# Nanobody variants against a bacterial pathogenicity locus protein

The target was a bacterial protein annotated as a pathogenicity locus, or possibly one domain of it.

Target sequence: MSDLQKIPGIGKSIEQDLFHIGINCIDDLKGKDPELLFIKSCDYKGYQEDRCLLYVFRLAVYYAENEKRDSNKLKWWYWKDYE

Starting nanobody: EVQLVESGGGLVQPGGSLRLSCAASGRSLSSSSSAWYRQAPGKGRELVAGISSGGRILYADSVKGRFTISRDNAKNTLYLQMNSLRPEDTAVYYCAALFPRLKGDDTGISYAFLYWGQGTLVTVSS

Backbone model:
Amino acid sequence: MSDLQKIPGIGKSIEQDLFHIGINCIDDLKGKDPELLFIKSCDYKGYQEDRCLLYVFRLAVYYAENEKRDSNKLKWWYWKDYE
Amino acid sequence: EVQLVESGGGLVQPGGSLRLSCAASGRSLSSSSSAWYRQAPGKGRELVAGISSGGRILYADSVKGRFTISRDNAKNTLYLQMNSLRPEDTAVYYCAALFPRLKGDDTGISYAFLYWGQGTLVTVSS
């Protein structure tokens, strides 16, 4: 059982998405780029995934790279973007 | 609307160099996360190099020190400078770009935001 589900917003489904792209634990997220992880996940699945998955990937990398964490940034909707 | 068009592929000898271009239209690459992927015959598509919208650059281990990704925002073009080419670099190279949501898309209606180019063939052979 991985520690990935400790990250807010990551359940069994998203844990599997991360496994498919070579992320097996929280430490594997350090130094990764969430946008490139999202592209890799879409490529693996063969279709454009829900954009909320990108927001969760942004949270996940932040979580892995920071021991002290801002509670507002532990909400996946904090990571939404617009052009 | 959005199109990505790769160019610059060709036949080159081992140790040679090529520069790939990916010209984007319809949206600005400056706000995107963009990447080069490649697919060798009979294999899955793999990441080669990427630039995030925040400017973070990542390379696959197999190309570190030999390939350089860059982006020219004025020309709206992504580049891949490939040096010291090896036969195992033979593949179709694809450009991908992940764009942010457009302002005003608060209704829950999602536009397509991940685009792929058609690919350009690179052959490294004696």

The site comprised a helical face with hydrophobic Leu36, Phe38 and Ile39 between acidic Glu35 and Asp43, the loop preceding it, the stretch from Gln48 to Tyr55, and the tail of Asp81, Tyr82 and Glu83. Numbering is sequential along each chain rather than by an antibody scheme, and every edited residue belongs to the binder. All structures were predicted, and all binding outcomes were computed from their interfaces rather than measured.

## The target's tail and the surface around Arg51

The first variant put arginine in place of Pro100, a CDR3 residue that rested against the target's Glu83. It was predicted to bind worse than the starting design. No reliable pose emerged, but proline's hold on the loop's shape may have mattered more than a positive charge near the acidic tail.

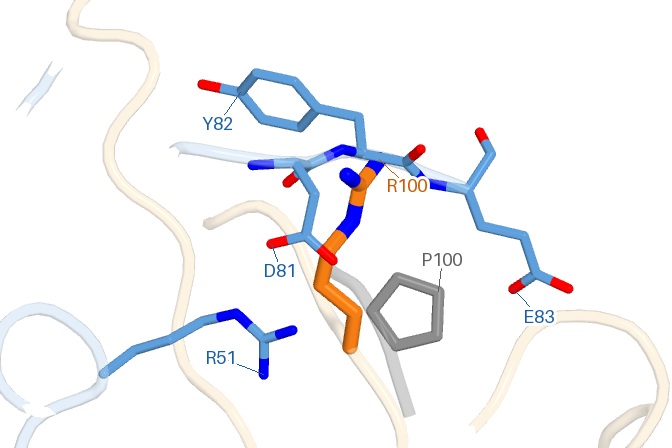
Arginine in place of Pro100, laid onto the earlier pose, with the old side chain gray, the new one orange, and target Arg51, Asp81, Tyr82 and Glu83 blue. Throughout, dashed lines are the polar contacts of just the one model drawn; the text goes by what most predictions agree on, which may be fewer bonds.

Next came asparagine in place of Arg27, isoleucine in place of Leu58 and serine in place of Ala112. Arg27 had formed a salt bridge with target Glu83, Leu58 had lain against target Asp33 and Leu36, and Ala112 had grazed target Gln48. If tested, this variant would be expected to fall far behind the start. Its placement was uncertain, and losing the salt bridge was only one possible cause.

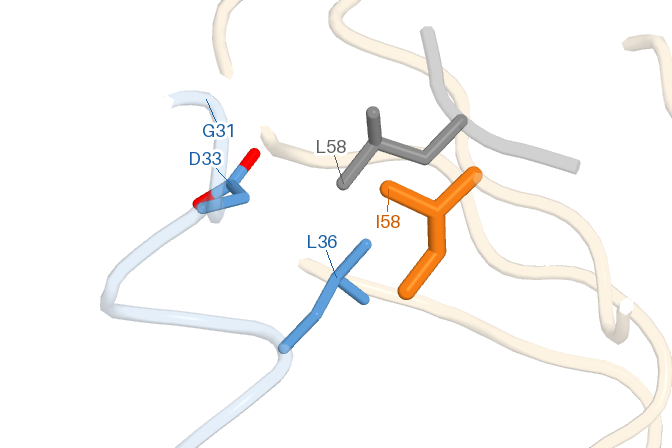
Isoleucine in place of Leu58, with target Gly31, Asp33 and Leu36.

Threonine was tried in place of Phe113, which packed against target Phe38, Gln48 and Arg51 and hydrogen-bonded to Gln48 through its backbone. Computed against the start, the outcome was negative for binding. The model settled on no clear pose; a small polar side chain probably covered this patch poorly.

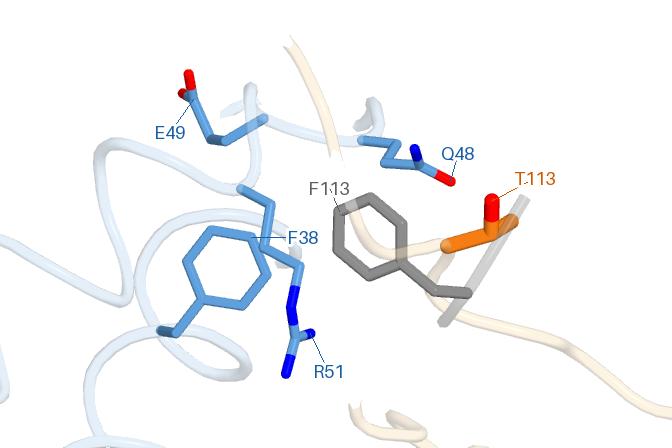
Threonine in place of Phe113, with target Phe38, Gln48, Glu49 and Arg51.

The same threonine was then paired with arginine in place of Phe99, whose backbone hydrogen-bonded to target Arg51. This variant was predicted to engage the target far less strongly than the start did. It too lacked a dependable pose. The steeper drop suggested an added cost from Arg99, perhaps repulsion from the target's arginine.

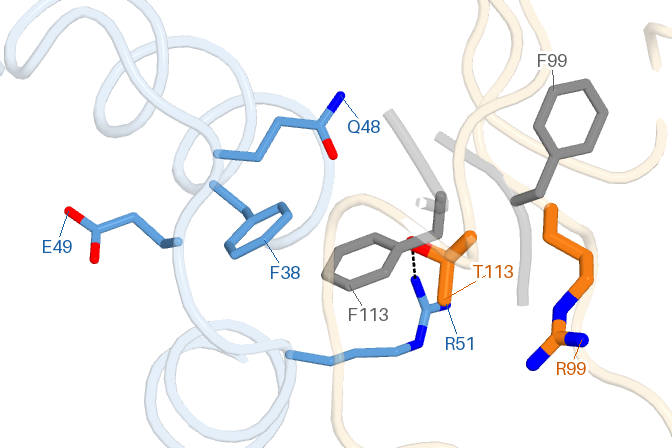
Threonine in place of Phe113 and arginine in place of Phe99, with target Phe38, Gln48, Glu49 and Arg51.

Asparagine went in place of Arg101, which lay along target Arg51 and Tyr82 and shared a backbone hydrogen bond with Glu83. The edit undermined the predicted interaction, leaving the start as the best design so far. The binder could not be placed with confidence, but asparagine was plausibly too short to reproduce arginine's packing.

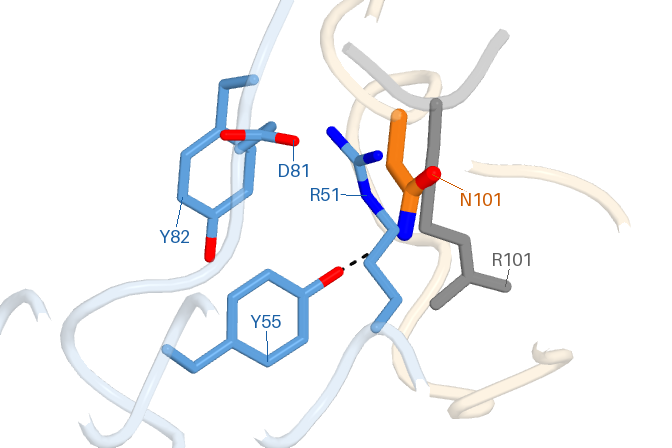
Asparagine in place of Arg101, with target Arg51, Tyr55, Asp81 and Tyr82.

## The helical face and the Gln48 loop

Tyrosine was tried in place of Leu114, a CDR3 residue that touched target Ile39 and Cys42 and made a backbone hydrogen bond to Gln48. This variant was predicted to bind better and became the best design so far. Tyr114 lay against Cys42 and Gln48, and the pose shifted. The binder's Ser33 gained a hydrogen bond to target Glu35, and its Leu47 took over packing against Ile39 and Asp43 from framework residues Tyr37 and Arg45, the latter also losing its salt bridge. The benefit may have come from this reseating as much as from the ring.

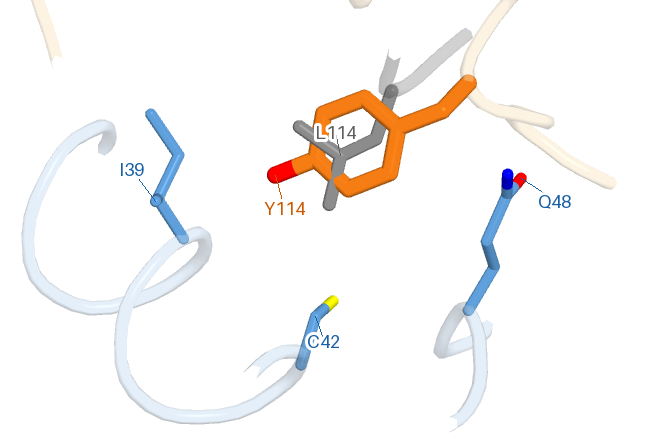
Tyrosine in place of Leu114, with target Ile39, Cys42 and Gln48.

The next variant had threonine in place of Ile57, which brushed target Leu36, and asparagine in place of Ser110, which brushed target Asp50 and Arg51. It came out ahead of the best design so far in the prediction, and both edits were carried forward. Thr57 still only grazed Leu36, and Asn110 only Asp50, so the contacts did not explain the gain.

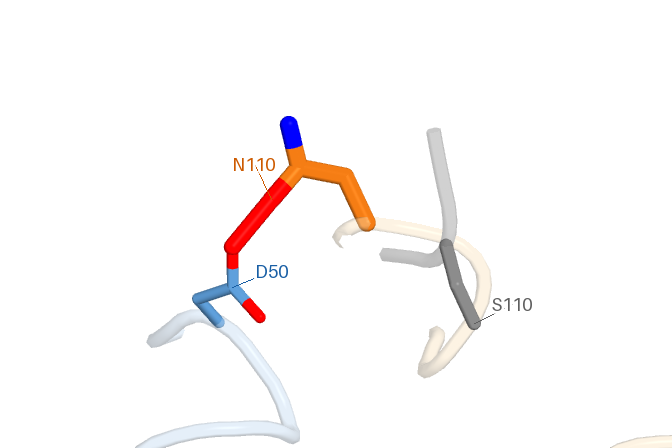
Asparagine in place of Ser110, with target Asp50.

Tyrosine went in place of Ser33, the CDR1 residue that hydrogen-bonded to target Glu35 and touched Ile39. The computed outcome was strongly negative for binding. No trustworthy pose resulted, probably because the ring was too bulky for a position so close to the helix.

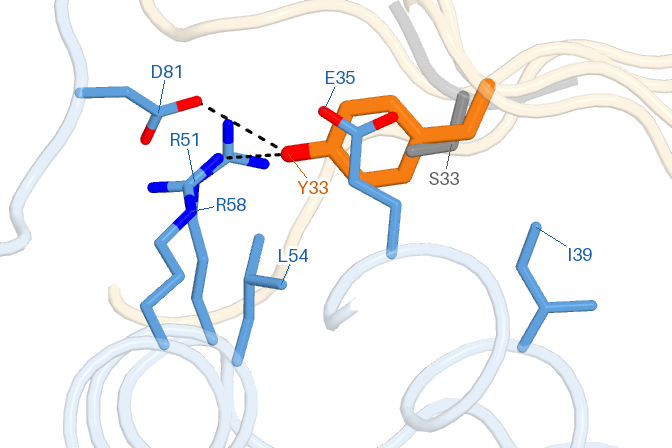
Tyrosine in place of Ser33, with target residues including Glu35, Ile39 and Leu54.

Serine was put back in place of Asn110, which skimmed target Asp50. The modelled variant engaged the target about as strongly as the best design so far, so Asn110 stayed. Ser110 made a backbone-to-backbone hydrogen bond with target Arg51, to no evident benefit. This pointed to Thr57 as the likelier source of the earlier gain.

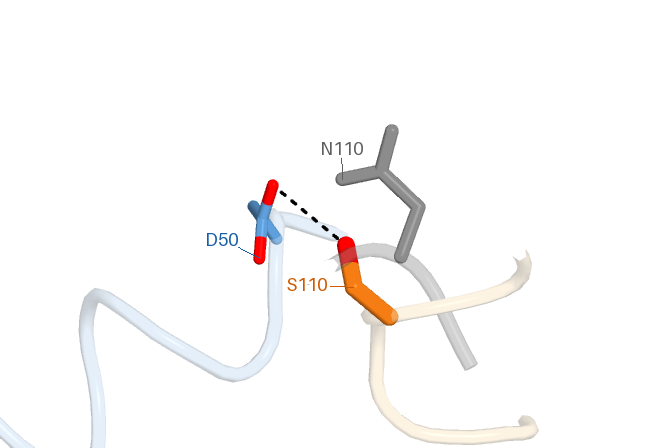
Serine in place of Asn110, with target Asp50.

Three edits came together: lysine in place of Leu58, proline in place of Ala112 and leucine in place of Tyr114. On the target, Leu58 had contacted Leu36 and Lys40, the Ala112 backbone had bonded to Gln48, and Tyr114 had touched Cys42. Together the edits weakened the predicted interaction. The binder sat differently, with Lys58 making no lasting contact, Pro112 on target Glu35 and Leu36, and Leu114 on target Ile39, Lys40 and Asp43. No single edit could be blamed.

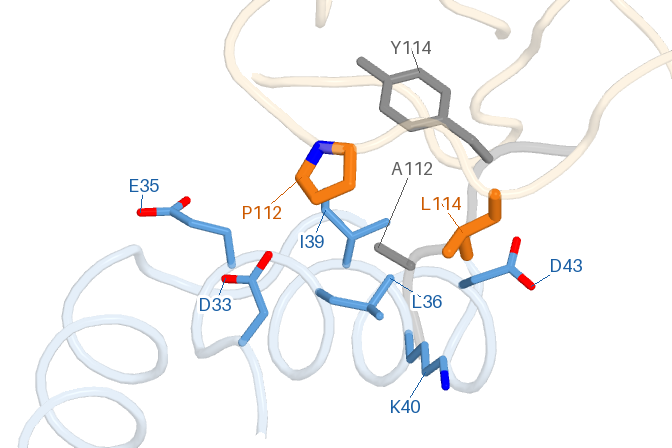
Leucine in place of Tyr114 and proline in place of Ala112, with the old binder laid onto the new pose near target Glu35, Leu36, Ile39 and Asp43.

## CDR3 along the acidic tail

One variant combined valine in place of Pro100, threonine in place of Gly108 and glycine in place of Ala112. Pro100 had nestled against target Asp81, Tyr82 and Glu83, Gly108 had no consistent partner, and the Ala112 backbone had bonded to target Gln48. The variant was predicted to bind worse. Val100 kept only Asp81, Thr108 found no steady partner, and Gly112 made only glancing contacts. The binder's Ser31 and Phe99 lost hydrogen bonds to target Glu83 and Arg51, and its Arg101 came off Tyr82, suggesting a looser hold on the tail.

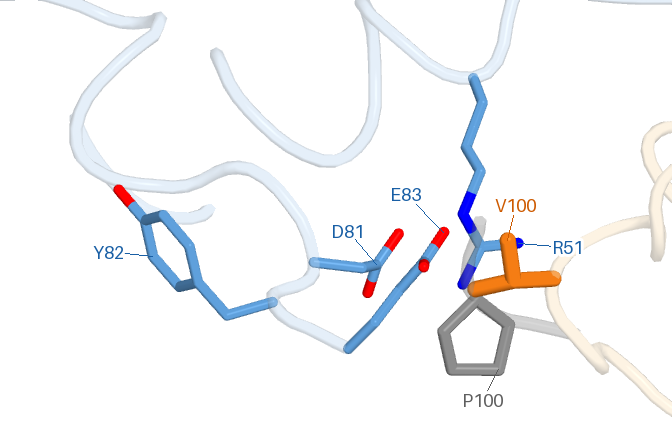
Valine in place of Pro100, with target Arg51, Asp81, Tyr82 and Glu83.

Valine in place of Pro100 was then tried alone, at the same tail contact. If tested, it would be expected to land far behind the best design so far. Val100 reached target Asp81 and Glu83, but the binder's Phe99 lost its bond to Arg51, and its Arg101 lost both Tyr82 and the backbone bond to Glu83. Proline's ring probably held those neighbors in position. The contacts left unclear why the preceding combination suffered less.

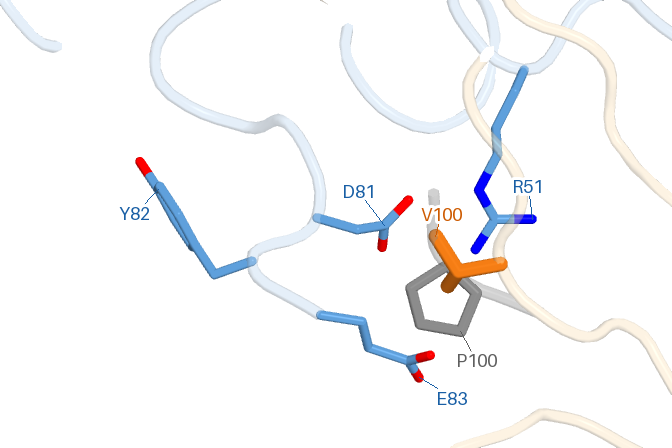
Valine in place of Pro100 as a single edit, with target Arg51, Asp81, Tyr82 and Glu83.

Next were lysine in place of Leu98, proline in place of Phe99 and phenylalanine in place of Asn110. The old residues had respectively packed against target Phe38, bonded through the backbone to Arg51, and grazed Asp50. Computed against the best design so far, the result was sharply negative, with no reliable pose. A charge against Phe38 or a second consecutive proline could have been responsible, but neither was isolated.

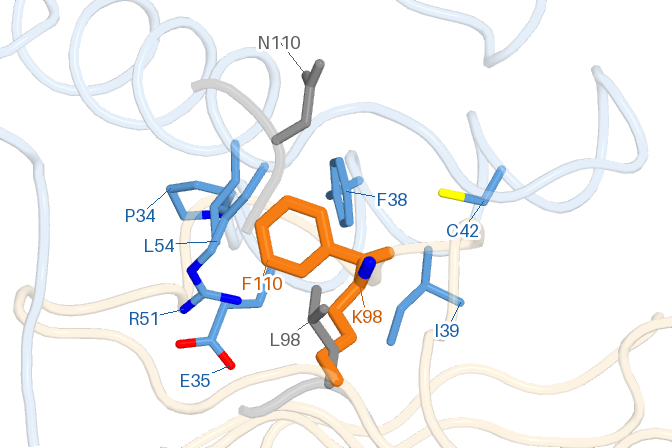
Phenylalanine in place of Asn110 and lysine in place of Leu98, laid onto the earlier pose near target Glu35, Phe38, Ile39 and Arg51.

Lysine went in place of Leu102, which lightly touched target Tyr82 and Glu83. The modelled variant engaged the target less strongly than the best design so far. Lys102 touched the same residues just as lightly, and the binder's Asp106 gained a salt bridge with target Lys80. However, the binder's Ser31 and Arg56 lost hydrogen bonds to target Glu83 and Gly31, and its Pro100 left Tyr82, so the cost appeared indirect.

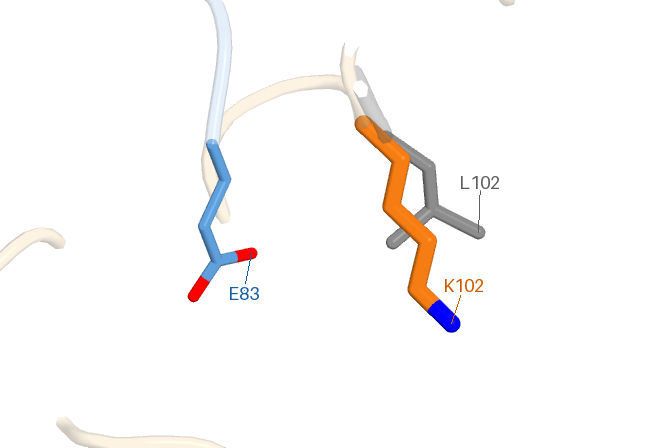
Lysine in place of Leu102, with target Glu83.

## CDR1 and the target's glutamates

Another variant carried threonine in place of Ser33, tyrosine in place of Asp106 and leucine in place of Phe113. Ser33 had contacted target Glu35 and Ile39, Asp106 had no stable contact, and Phe113 by now only skimmed target Gln48. These edits reinforced the predicted interaction, and all three were kept. Thr33 retained the Glu35 hydrogen bond and Ile39 contact while adding packing against Glu35, and the binder's Leu58 also reached Ile39. Tyr106 and Leu113 added no contacts. Threonine's extra methyl group was a plausible contributor, though it was never tried alone.

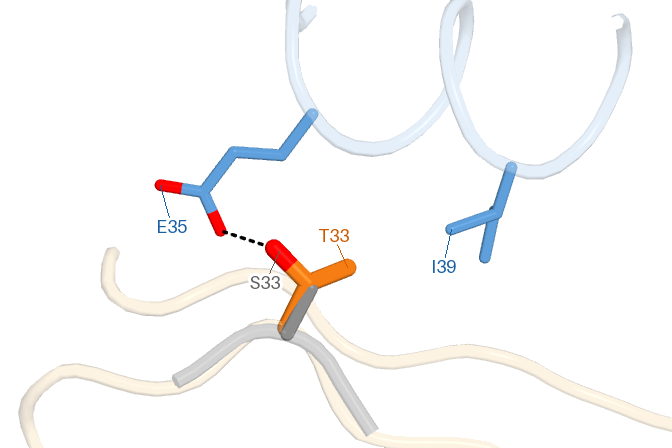
Threonine in place of Ser33, with target Glu35 and Ile39.

Glutamine was tried in place of Arg27, the salt-bridge partner of target Glu83. This variant was predicted to bind worse. Gln27 made no lasting contact, the binder's Ser31 and Arg101 lost their hydrogen bonds to Glu83, and its Pro100 left Tyr82. New contacts from Arg101 to target Asp81 and from Ala112 to target Phe38 and Glu49 did not compensate. The positive charge likely helped anchor the tail.

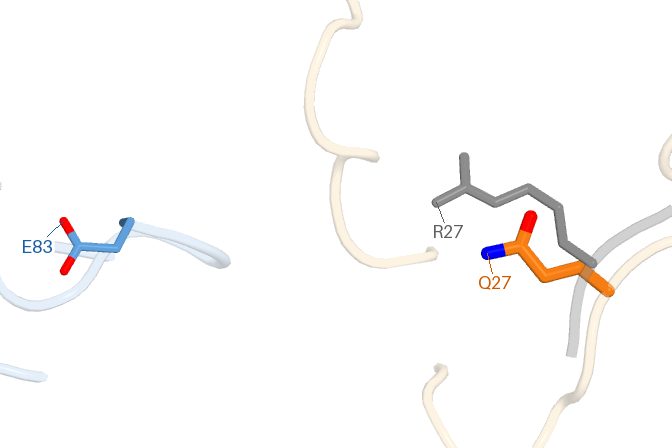
Glutamine in place of Arg27, with target Glu83.

Then came histidine in place of Thr33, methionine in place of Ile51 and leucine in place of Pro100. Thr33 had held target Glu35 and Ile39, Ile51 had brushed target Leu36, and Pro100 had lain against the tail. The prediction put this variant far behind the best design so far, without a convincing pose. That fitted the earlier costs of a ring at position 33 and of replacing Pro100, though the effects could not be separated.

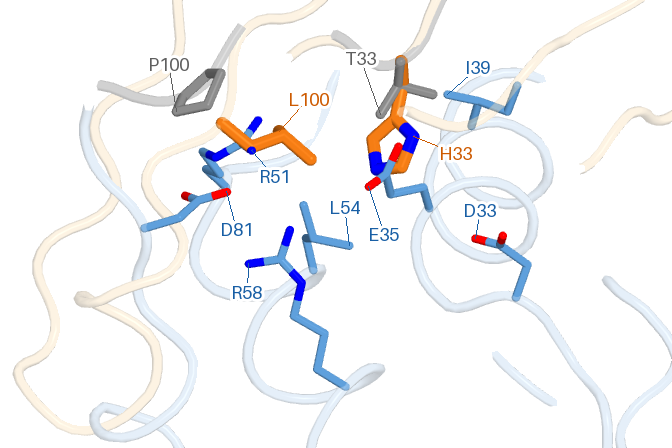
Leucine in place of Pro100 and histidine in place of Thr33, laid onto the earlier pose near target Glu35, Ile39, Arg51 and Asp81.

## The loops flanking the helix

Phenylalanine in place of Leu113 was combined with alanine in place of Tyr114. Leu113 had grazed target Gln48, while Tyr114 had both packed against it and bonded to it through the backbone. The computed outcome was strongly negative. Phe113 met target Ile39 and Ala112 gained target Phe38 and Glu49, but Ala114 had no steady partner, and the binder's Lys103 lost its backbone bond to target Glu83. Since earlier leading designs had carried Phe113, removing the tyrosine ring seemed the likelier cause.

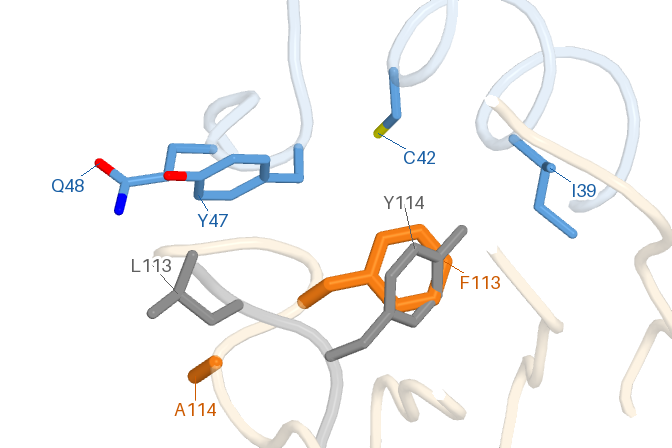
Phenylalanine in place of Leu113 and alanine in place of Tyr114, with target Ile39, Cys42, Tyr47 and Gln48.

Tryptophan went in place of Arg56, a CDR2 residue that hydrogen-bonded to the backbone of target Gly31 and lay against Asp33. The edit severely undermined the predicted interaction. Trp56 made no consistent contact, the pose shifted, and the binder's Tyr114 lost its bond to target Gln48. A rigid, neutral ring probably could not replace arginine's reach and charge beside an aspartate.

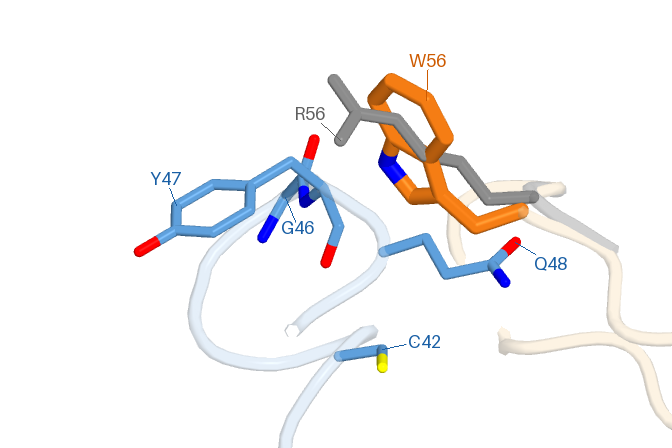
The variant with tryptophan in place of Arg56, with the old binder laid onto the new pose and target Cys42, Gly46, Tyr47 and Gln48 drawn.

## The whole interface

The best design overall carried Thr33, Thr57, Tyr106, Asn110, Leu113 and Tyr114. Its interface was modelled with confidence, and it was predicted to bind far better than the start.

Final sequence: EVQLVESGGGLVQPGGSLRLSCAASGRSLSSSTSAWYRQAPGKGRELVAGISSGGRTLYADSVKGRFTISRDNAKNTLYLQMNSLRPEDTAVYYCAALFPRLKGDYTGINYALYYWGQGTLVTVSS

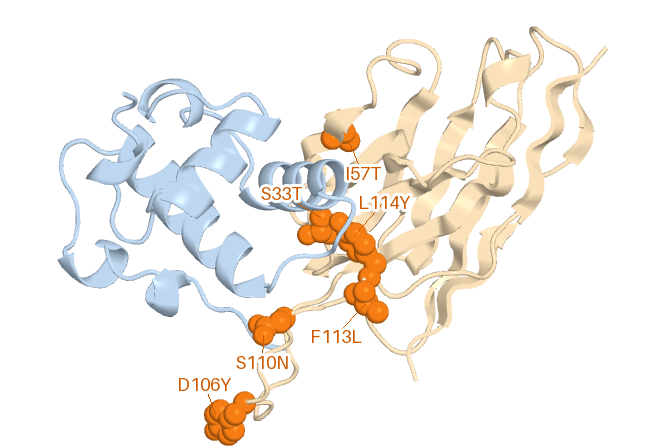
The final complex, with the target pale blue, the binder pale orange and side chains differing from the start as orange spheres.

At the target's acidic tail, the predictions favored a positive Arg27 and a hydrogen-bonding Ser31 facing Glu83, with a rigid Pro100 and a long Arg101 in a CDR3 that offered backbone hydrogen bonds. Along the helix, they favored a small hydroxyl side chain at binder position 33 for target Glu35, while the binder's Leu47, Leu58 and Leu98 covered the hydrophobic face. At the flanking loops, they favored Arg56 beside target Gly31 and Asp33, and an aromatic Tyr114 against target Gln48.

The predictions went against bulky rings at binder positions 33 and 56, replacing Pro100, neutralizing Arg27 and, in the starting pose, threonine at 113. Although the site was acidic, every variant that introduced a new lysine or arginine was predicted to bind worse, so positive charge appeared useful only where it had a well-placed partner.